Biochemist: Our target is the archaeal 50S ribosomal protein L18e, a component of the large ribosomal subunit, and the binder is a nanobody. These are the two chains, each numbered straight along the sequence shown, not by an antibody scheme.
Target: MKDSFATAVTEELQRAGRGKDAKFLGNISRLMSKPRKNLASVNLAKLDRITKKGEVVVVPGKLLGTGLLAHKLEIYSFGASKAAVEGVEKAGGSISPILELVKKHPKGTGVRIIK
Starting nanobody: QVQLVESGGGLVQAGDSLRLSCAASGRTFKFYASGWFRQALGKEREFVAVIISSGGITYYTDSVKGRFTISRDNAKNTVYLQMNSLKPEDTAVYYCARLLNWYLPPEDLDSDYAYWGQGTQVTVSS

Computed backbone of the complex, before any changes:
């Protein structure tokens, strides 16, 4: 089951990344193809430490709720705990599924990848 | 807070159809996937169907393929399970879920990564 989900999302990102100037989405697709144990695992404390208010961030893995995020971020991830979602929203930010990148940030300009 | 409300369950005879609905209310954010699970008396909860929020891709457990169809109406924030050709073995409490990731198998889903409804009873008599 999980492999089928990951395959479908990866194929959609690869299709979007084949266009001119769509190299960013292709790179995200490659990161998503990693084995589950190699996917990123990032908590709120780390995000708070290394980001600034208003940044757009991709976590190619899961976002964990440990720690405090004290500023607004626009986050895209492969998964998130309930605590992480609540912590991001409490800081005034947003968290969205990774496929929303196709619509919102297809070229990745100004988007940081955090692992 | 996210609240999920299932409806549409009931008592039917083998061969009948039912349509379950699951409306989400409360805080609005995008989920990765939505799904239906079921739990028969004395058994563990099992996966039935899932629909990925982007792209509309669906997956079904083998015992319901060809008989059940999961769908969604984003305008109503509602997910449906159309159940056709019902059998007595489909008797269970059906739970809807909104999933916060899709890289974990549904049967391994931790309560930290899913919101669950209260359940609706489906009883299929022979």
């Amino acid at each position: 089951m999980k492999d089928s989900f990951a395959t479908a999302v990866t194929e959609e990102l690869q299709r979007a990344g084949r266009g001119k100037d769509a190299k960013f989405l292709g790179n995200i697709s490659r990161l998503m193809s990693k084995p589950r144990k190699n996917l990123a695992s990032v908590n709120l404390a780390k995000l708070d430490r290394i980001t600034k208010k208003g940044e757009v961030v991709v976590v190619p893995g899961k976002l964990l709720g440990t720690g405090l995020l004290a500023h607004k971020l626009e986050i895209y991830s492969f998964g998130a705990s309930k605590a992480a979602v609540e912590g991001v929203e409490k800081a005034g930010g947003s968290i969205s599924p990774i496929l929303e990148l196709v619509k919102k940030h297809p070229k990745g300009t100004g988007v940081r990848i955090i692992k | 807070q996210v609240q999920l409300v299932e409806s549409g369950g009931g008592l039917v005879q083998a061969g009948d159809s039912l349509r379950l609905s699951c409306a989400a209310s409360g805080r609005t954010f995008k989920f990765y996937a939505s799904g239906w699970f079921r739990q028969a008396l004395g058994k563990e909860r099992e996966f039935v169907a899932v629909i990925i929020s982007s792209g509309g891709i669906t997956y079904y457990t083998d015992s319901v393929k060809g008989r059940f169809t999961i769908s969604r109406d984003n305008a109503k924030n509602t997910v449906y399970l159309q159940m056709n050709s019902l059998k007595p073995e489909d008797t269970a409490v059906y739970y809807c879920a909104r999933l916060l990731n899709w890289y974990l198998p549904p049967e391994d889903l931790d309560s930290d990564y899913a919101y669950w409804g209260q359940g609706t009873q489906v009883t299929v008599s022979s």
What does the site look like?

Structural biologist: It is a mixed surface. Helices supply greasy residues such as F5, V9 and V85, strands supply S96 and P97, and a loop runs through F78, G79 and A80. Around these sit charges, including R36, K62, K82 and E100. The nanobody leans mostly on CDR3, with help from CDR1 and CDR2. Every structure and every binding effect here is a computed estimate, and only experiments could confirm any of it.

Biochemist: The first candidate is Y103I, in CDR3. What does the tyrosine do?

Structural biologist: Binder Y103 lies against the target's R36, L39 and F78. With the swap, computed binding stays about level, so the starting design remains the best design so far. I103 still covers R36 and L39 but loses F78. Presumably a greasy side chain of either shape serves here.

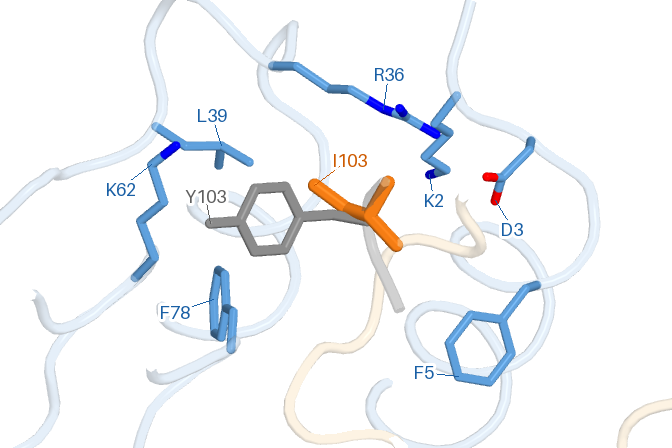
Close-up of Y103I, with the old side chain in gray, the new one in orange and target residues, including R36, L39 and F78, in blue. Throughout, dashed lines are the polar contacts of just the one model drawn; only those that persist from model to model count as bonds in the text.

Biochemist: Next door is L104Y. The leucine rests on the target's R36.

Structural biologist: This candidate is also predicted to bind about as well as its parent, and it isn't carried forward. Y104 gives up R36 and only grazes F5. That suggests the leucine's contact was worth little.

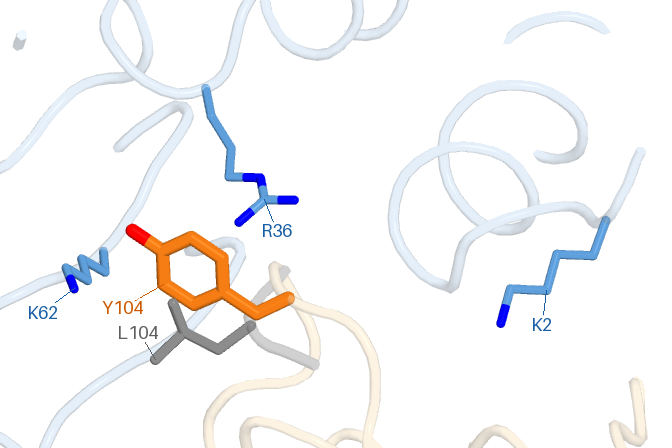
Close-up of L104Y, with target residues K2, R36 and K62 drawn.

Biochemist: Now CDR1, with Y32I. What would the isoleucine replace?

Structural biologist: Y32 hydrogen-bonds to the target's S77, through both its side chain and its backbone, and packs against S77, F78, G79 and P97. The swap is predicted to impair binding severely, so the parent stays. The model can't settle on a placement for I32, so there are no new contacts to read. Losing both the ring and the hydroxyl is a likely cause, but this candidate can't separate them.

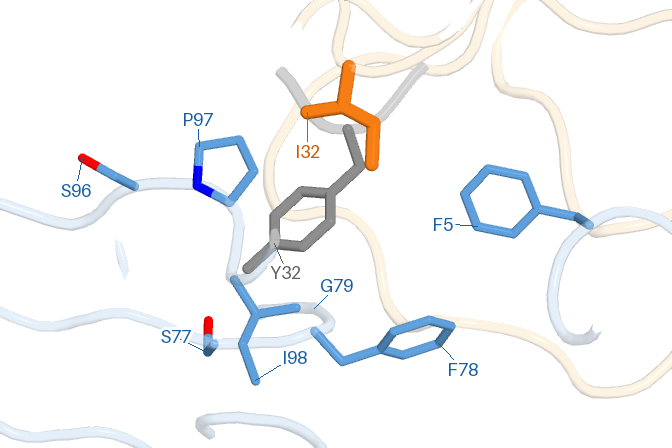
Close-up of Y32I, with target residues including S77, F78, G79 and P97 drawn.

Biochemist: Y32F does separate them: it keeps the ring and drops only the hydroxyl that bonds to S77.

Structural biologist: Here the modelled interaction gets stronger, and Y32F becomes the best design so far. Both hydrogen bonds go, while F32 packs on the target's F78, G79, S96 and P97. The inference is that this greasy patch rewards an aromatic ring, and that the hydroxyl cost more to bury than its bonds returned.

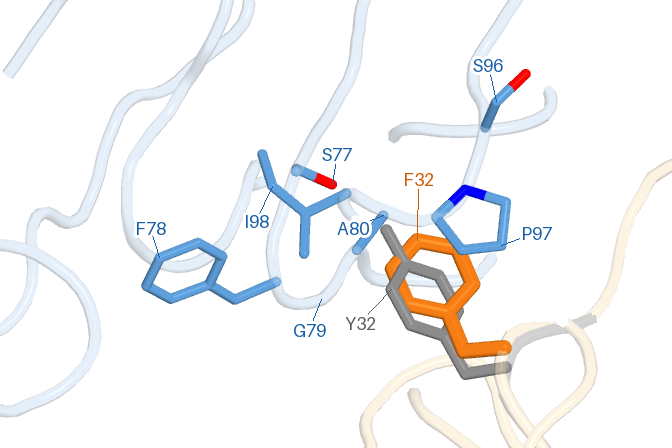
Close-up of Y32F, with target residues including S77, F78, G79, S96 and P97 drawn.

Biochemist: On that background comes Y115E, near the end of CDR3. The tyrosine packs on the target's K82, and glutamate would put a negative charge beside that lysine.

Structural biologist: Computed binding goes down, and the swap is dropped. E115 still lies against K82, but neighboring Y113 loses its packing on the target's K62. Opposite charges evidently don't make up for the missing ring.

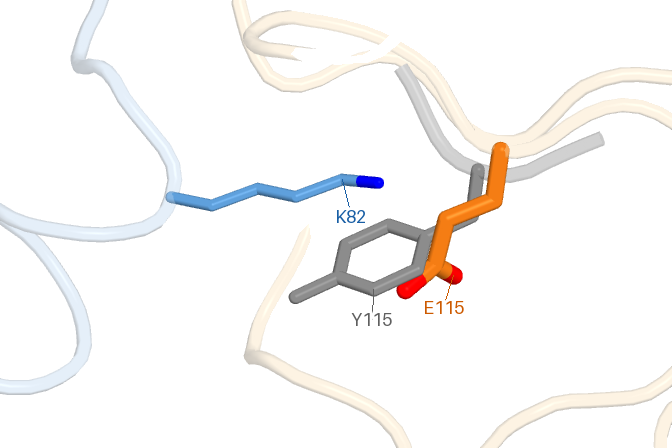
Close-up of Y115E, with target residue K82 drawn.

Biochemist: S54T is a small change in CDR2. What is the serine holding?

Structural biologist: S54 packs on the target's L99 and hydrogen-bonds to E100. The swap leaves the prediction essentially unchanged, so the best design so far stands. T54 makes the same two contacts, as one might expect when the hydroxyl is kept and only a methyl group is added.

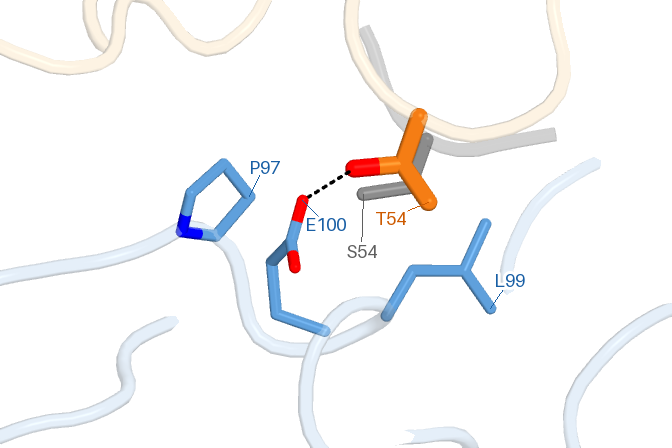
Close-up of S54T, with target residues P97, L99 and E100 drawn.

Biochemist: Back to position 115, now with Y115K. It again replaces the ring that packs on the target's K82.

Structural biologist: This one is predicted to diminish binding drastically, and it goes no further. No reliable placement emerges for K115. Two positive charges side by side would plausibly repel, but glutamate falls short here too, so loss of the ring is the explanation that fits both.

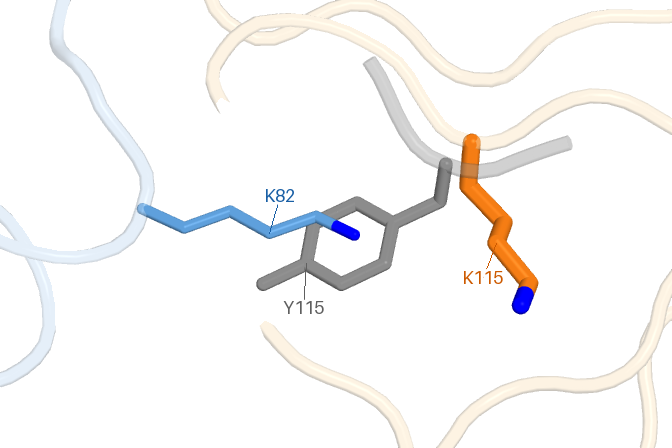
Close-up of Y115K, with target residue K82 drawn.

Biochemist: W102Y trades one aromatic for another in the middle of CDR3. What does the tryptophan touch?

Structural biologist: W102 packs on the target's V9 and F78, its side chain hydrogen-bonds to the backbone of F78, and its own backbone bonds with that of A6. With tyrosine, the modelled interaction gets much stronger, and Y32F/W102Y is now the best design so far. Y102 loses those hydrogen bonds but packs on F5, A6, V9, M32, F78 and I98. The smaller ring probably fits this greasy surface better. Nearby, Y59 gains A8 and Y103 exchanges F78 for A6, while I57 lets go of E12 and P105 of R36.

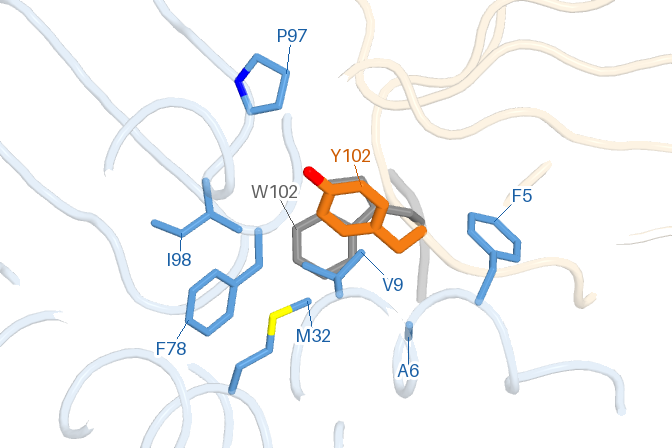
Close-up of W102Y, with target residues including F5, A6, V9, M32, F78 and I98 drawn.

Biochemist: Y102S takes away the ring that now covers those six residues.

Structural biologist: The swap is predicted to impair binding, so Y102 is kept. S102 gains hydrogen bonds to the backbones of the target's A6 and F78, yet its packing is gone. Serine is probably too small to cover so much greasy surface, and the polar contacts don't compensate.

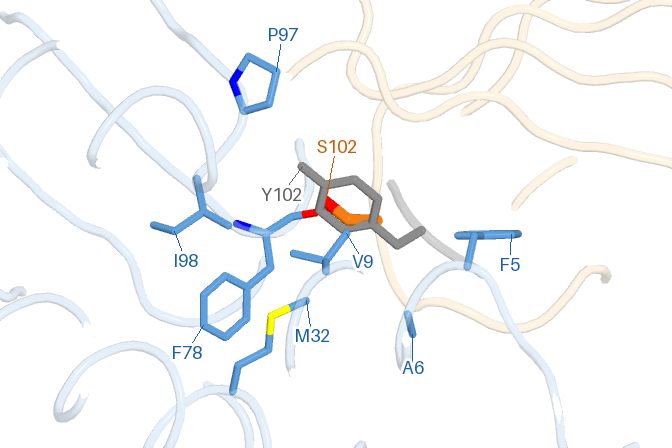
Close-up of Y102S, with target residues including F5, A6, V9, M32, F78 and I98 drawn.

Biochemist: F31L, in CDR1, alters a residue that only brushes the target's P97.

Structural biologist: Even so, computed binding drops, and F31 stays. L31 brushes P97 just as lightly. Elsewhere F32 loses S96, while Y102 and Y103 pick up contacts with F78. None of this clearly explains the result.

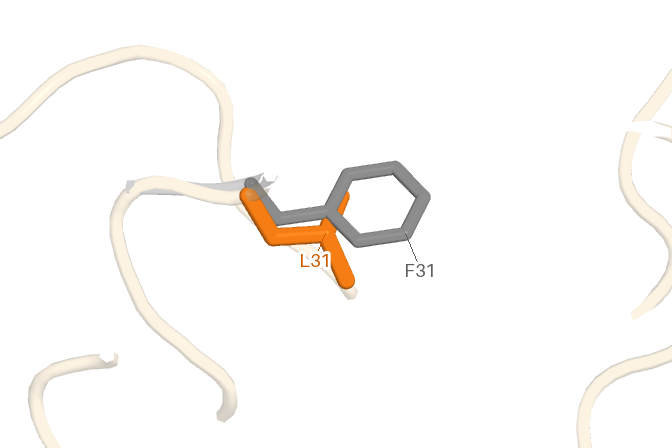
Close-up of F31L, with no target residue near enough to be drawn.

Biochemist: F32T returns to the CDR1 ring, which now packs on the target's S77, F78, G79, S96 and P97.

Structural biologist: The modelled interaction gets weaker, so F32 remains. T32 keeps only P97, and Y102 loses M32, though Y103 gains F78. A small, partly polar side chain likely can't cover what the ring covered.

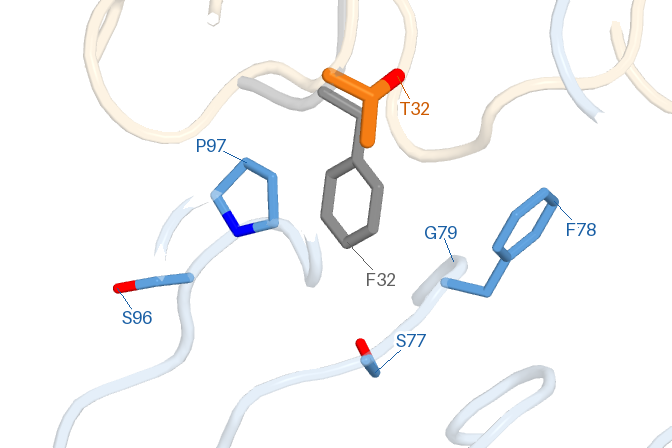
Close-up of F32T, with target residues S77, F78, G79, S96 and P97 drawn.

Biochemist: D108N removes a charge from CDR3. D108 forms a salt bridge with the target's R36.

Structural biologist: The forecast barely moves, and the best design so far is unchanged. N108 has no steady contact with the target, and Y102 loses M32 and I98, while Y103 gains F78. The salt bridge therefore seems to contribute little on balance, perhaps because pulling charges out of water offsets its attraction.

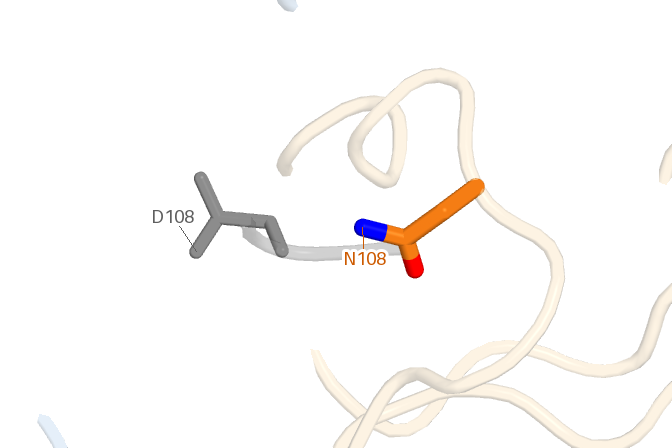
Close-up of D108N, the old binder laid onto the new pose, with no target residue near enough to be drawn.

Biochemist: L100Y puts a larger side chain where leucine packs on the target's K82 and V85. The backbone there also bonds with that of A80.

Structural biologist: This candidate is predicted to bind less well, and L100 stays. Y100 reproduces all of those contacts, but S54 loses its hydrogen bond to E100 and Y102 loses M32. Tyrosine's extra bulk may disturb the fit around it.

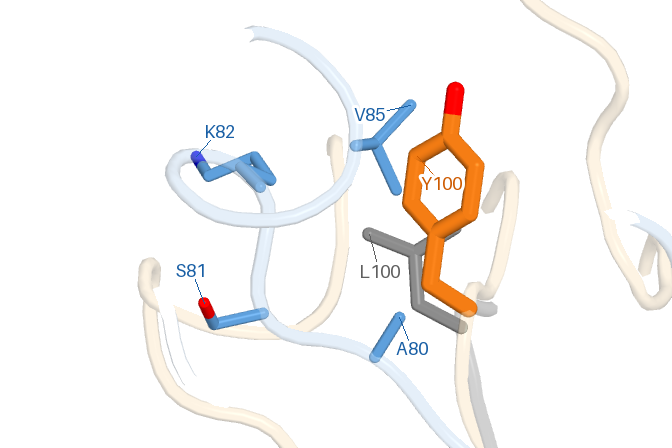
Close-up of L100Y, with target residues A80, S81, K82 and V85 drawn.

Biochemist: N101P changes a residue that lightly touches the target's F5, F78 and G79.

Structural biologist: Computed binding falls sharply, and the swap is rejected. P101 has the same light contacts, so the direct ones explain nothing. Farther off, S54 loses its bond to E100, Y59 loses A8 and Y102 loses F5. Proline's rigid backbone may be forcing the loop out of shape.

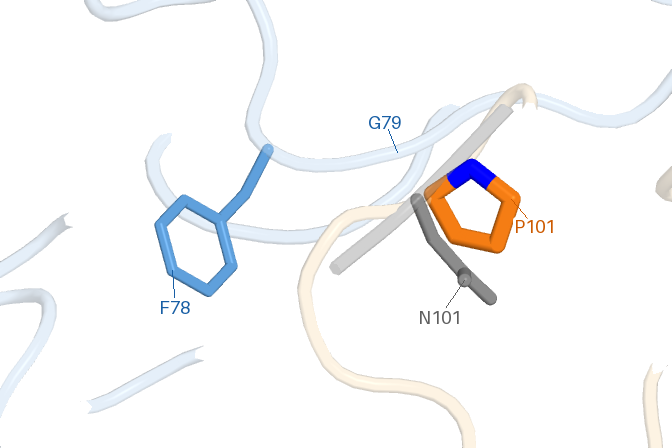
Close-up of N101P, with target residues F78 and G79 drawn.

Biochemist: Y113D exchanges an aromatic that packs on the target's A80 and S81 for an acid.

Structural biologist: The swap is predicted to weaken binding, so Y113 is retained. D113 does form a salt bridge with the target's K62, but it gives up the packing on A80 and S81, and Y102 loses F5. One new charge pair apparently doesn't repay the lost ring.

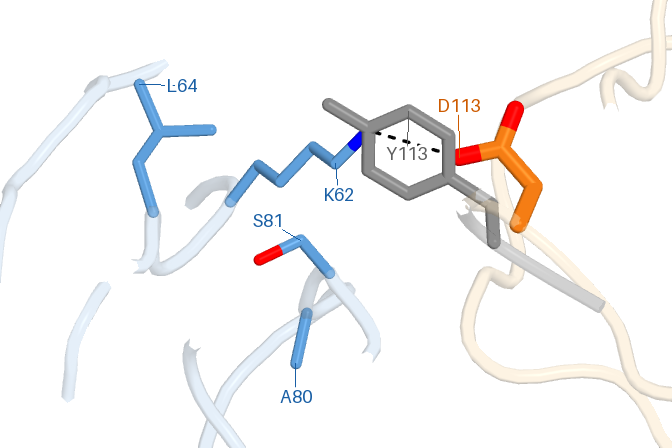
Close-up of Y113D, with target residues K62, L64, A80 and S81 drawn.

Biochemist: Y102H keeps a ring at the central CDR3 position, but a more polar one. The tyrosine packs on the target's F5, A6, V9, M32, F78 and I98.

Structural biologist: Predicted affinity declines, and the tyrosine stays. H102 packs on only F5, V9 and F78, although it gains hydrogen bonds with the backbones of A6 and F78. A smaller, more polar ring probably suits these greasy neighbors less well.

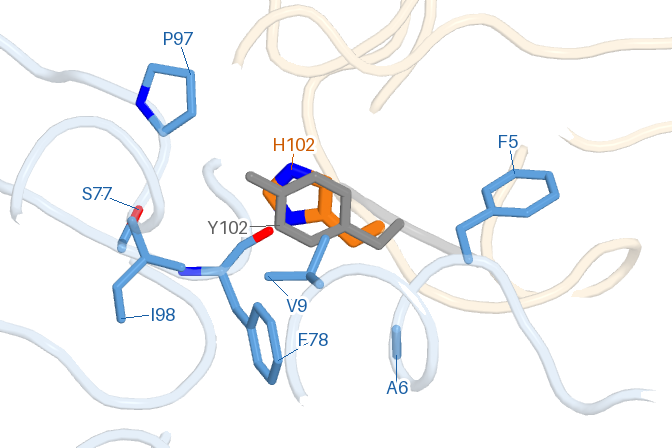
Close-up of Y102H, with target residues including F5, A6, V9, F78 and I98 drawn.

Biochemist: L100E places an acid where leucine packs on the target's K82 and V85.

Structural biologist: It is predicted to damage binding badly, and leucine is kept. E100 has no dependable placement. K82 might welcome the charge, but V85 offers it nothing, and burying an acid beside a greasy side chain is usually costly.

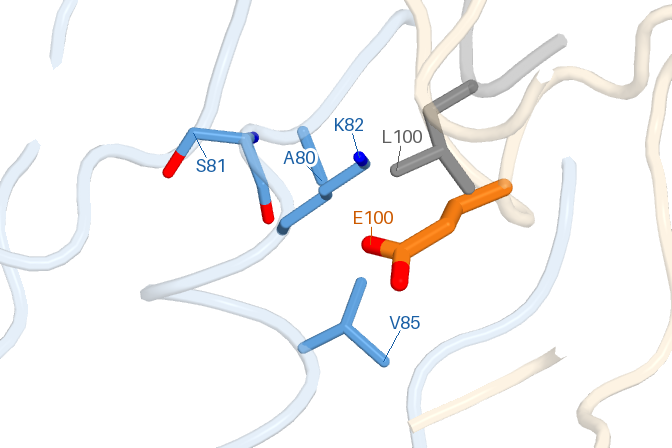
Close-up of L100E, the variant laid onto the earlier design's pose, with target residues A80, S81, K82 and V85 drawn.

Biochemist: Y102F removes only the hydroxyl from the ring that covers F5, A6, V9, M32, F78 and I98 on the target.

Structural biologist: Computed binding goes down, so Y102 holds its place. F102 still packs on F5, A6, V9 and F78, adds P97 and gains backbone bonds with A6 and F78, but loses M32 and I98. The hydroxyl seems to matter, though the contacts don't show how.

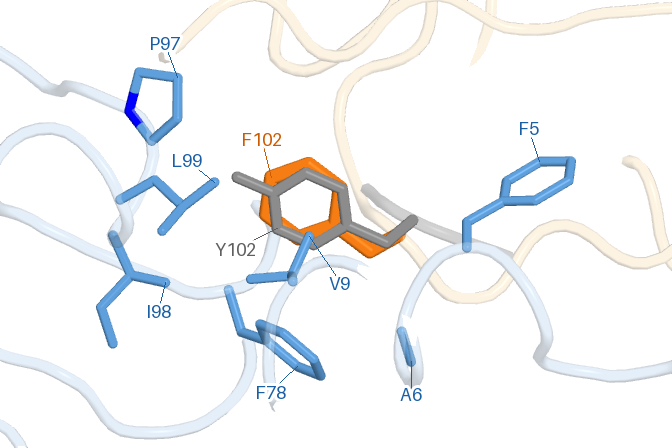
Close-up of Y102F, with target residues including F5, A6, V9, F78, P97 and I98 drawn.

Biochemist: Which design finishes on top?

Structural biologist: Y32F/W102Y, which is predicted to bind far better than the starting nanobody.
Final nanobody: QVQLVESGGGLVQAGDSLRLSCAASGRTFKFFASGWFRQALGKEREFVAVIISSGGITYYTDSVKGRFTISRDNAKNTVYLQMNSLKPEDTAVYYCARLLNYYLPPEDLDSDYAYWGQGTQVTVSS

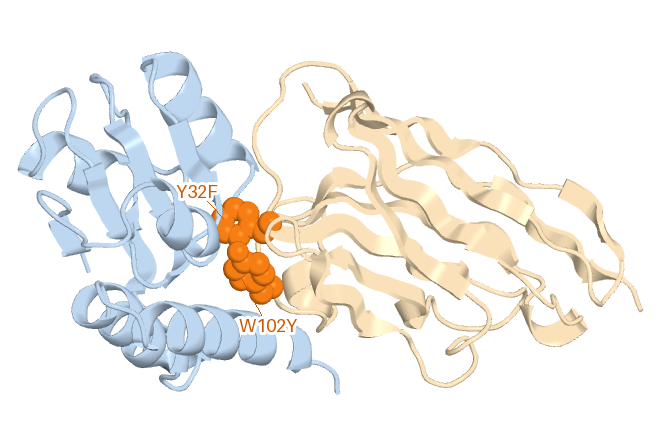
The whole final complex, with the target in pale blue, the binder in pale orange and the side chains that differ from the start as orange spheres.

Biochemist: So what does this target want from a binder?

Structural biologist: Above all, the predictions favor well-fitted aromatic rings on its greasy surface. At binder position 102, facing F5, A6, V9, M32, F78 and I98, tyrosine outdoes tryptophan, phenylalanine, histidine and serine. At 32, against F78, G79 and P97, phenylalanine is favored: tyrosine is weaker, and isoleucine and threonine do worse than the rings they replace.

Biochemist: And toward K82?

Structural biologist: Keep leucine at 100, since both the bulkier tyrosine and the charged glutamate lose ground. Keep tyrosine at 115, where either charge hurts, and at 113, where aspartate's salt bridge to K62 isn't enough. Avoid proline at 101, and leave F31 alone, though the reason there is unclear.

Biochemist: Where is there freedom?

Structural biologist: Y103I, L104Y, S54T and D108N each leave the prediction about level, so those positions look tolerant of these particular changes. The broader lesson is to secure the ring packing first, and not to count on an added charge or hydrogen bond to replace it.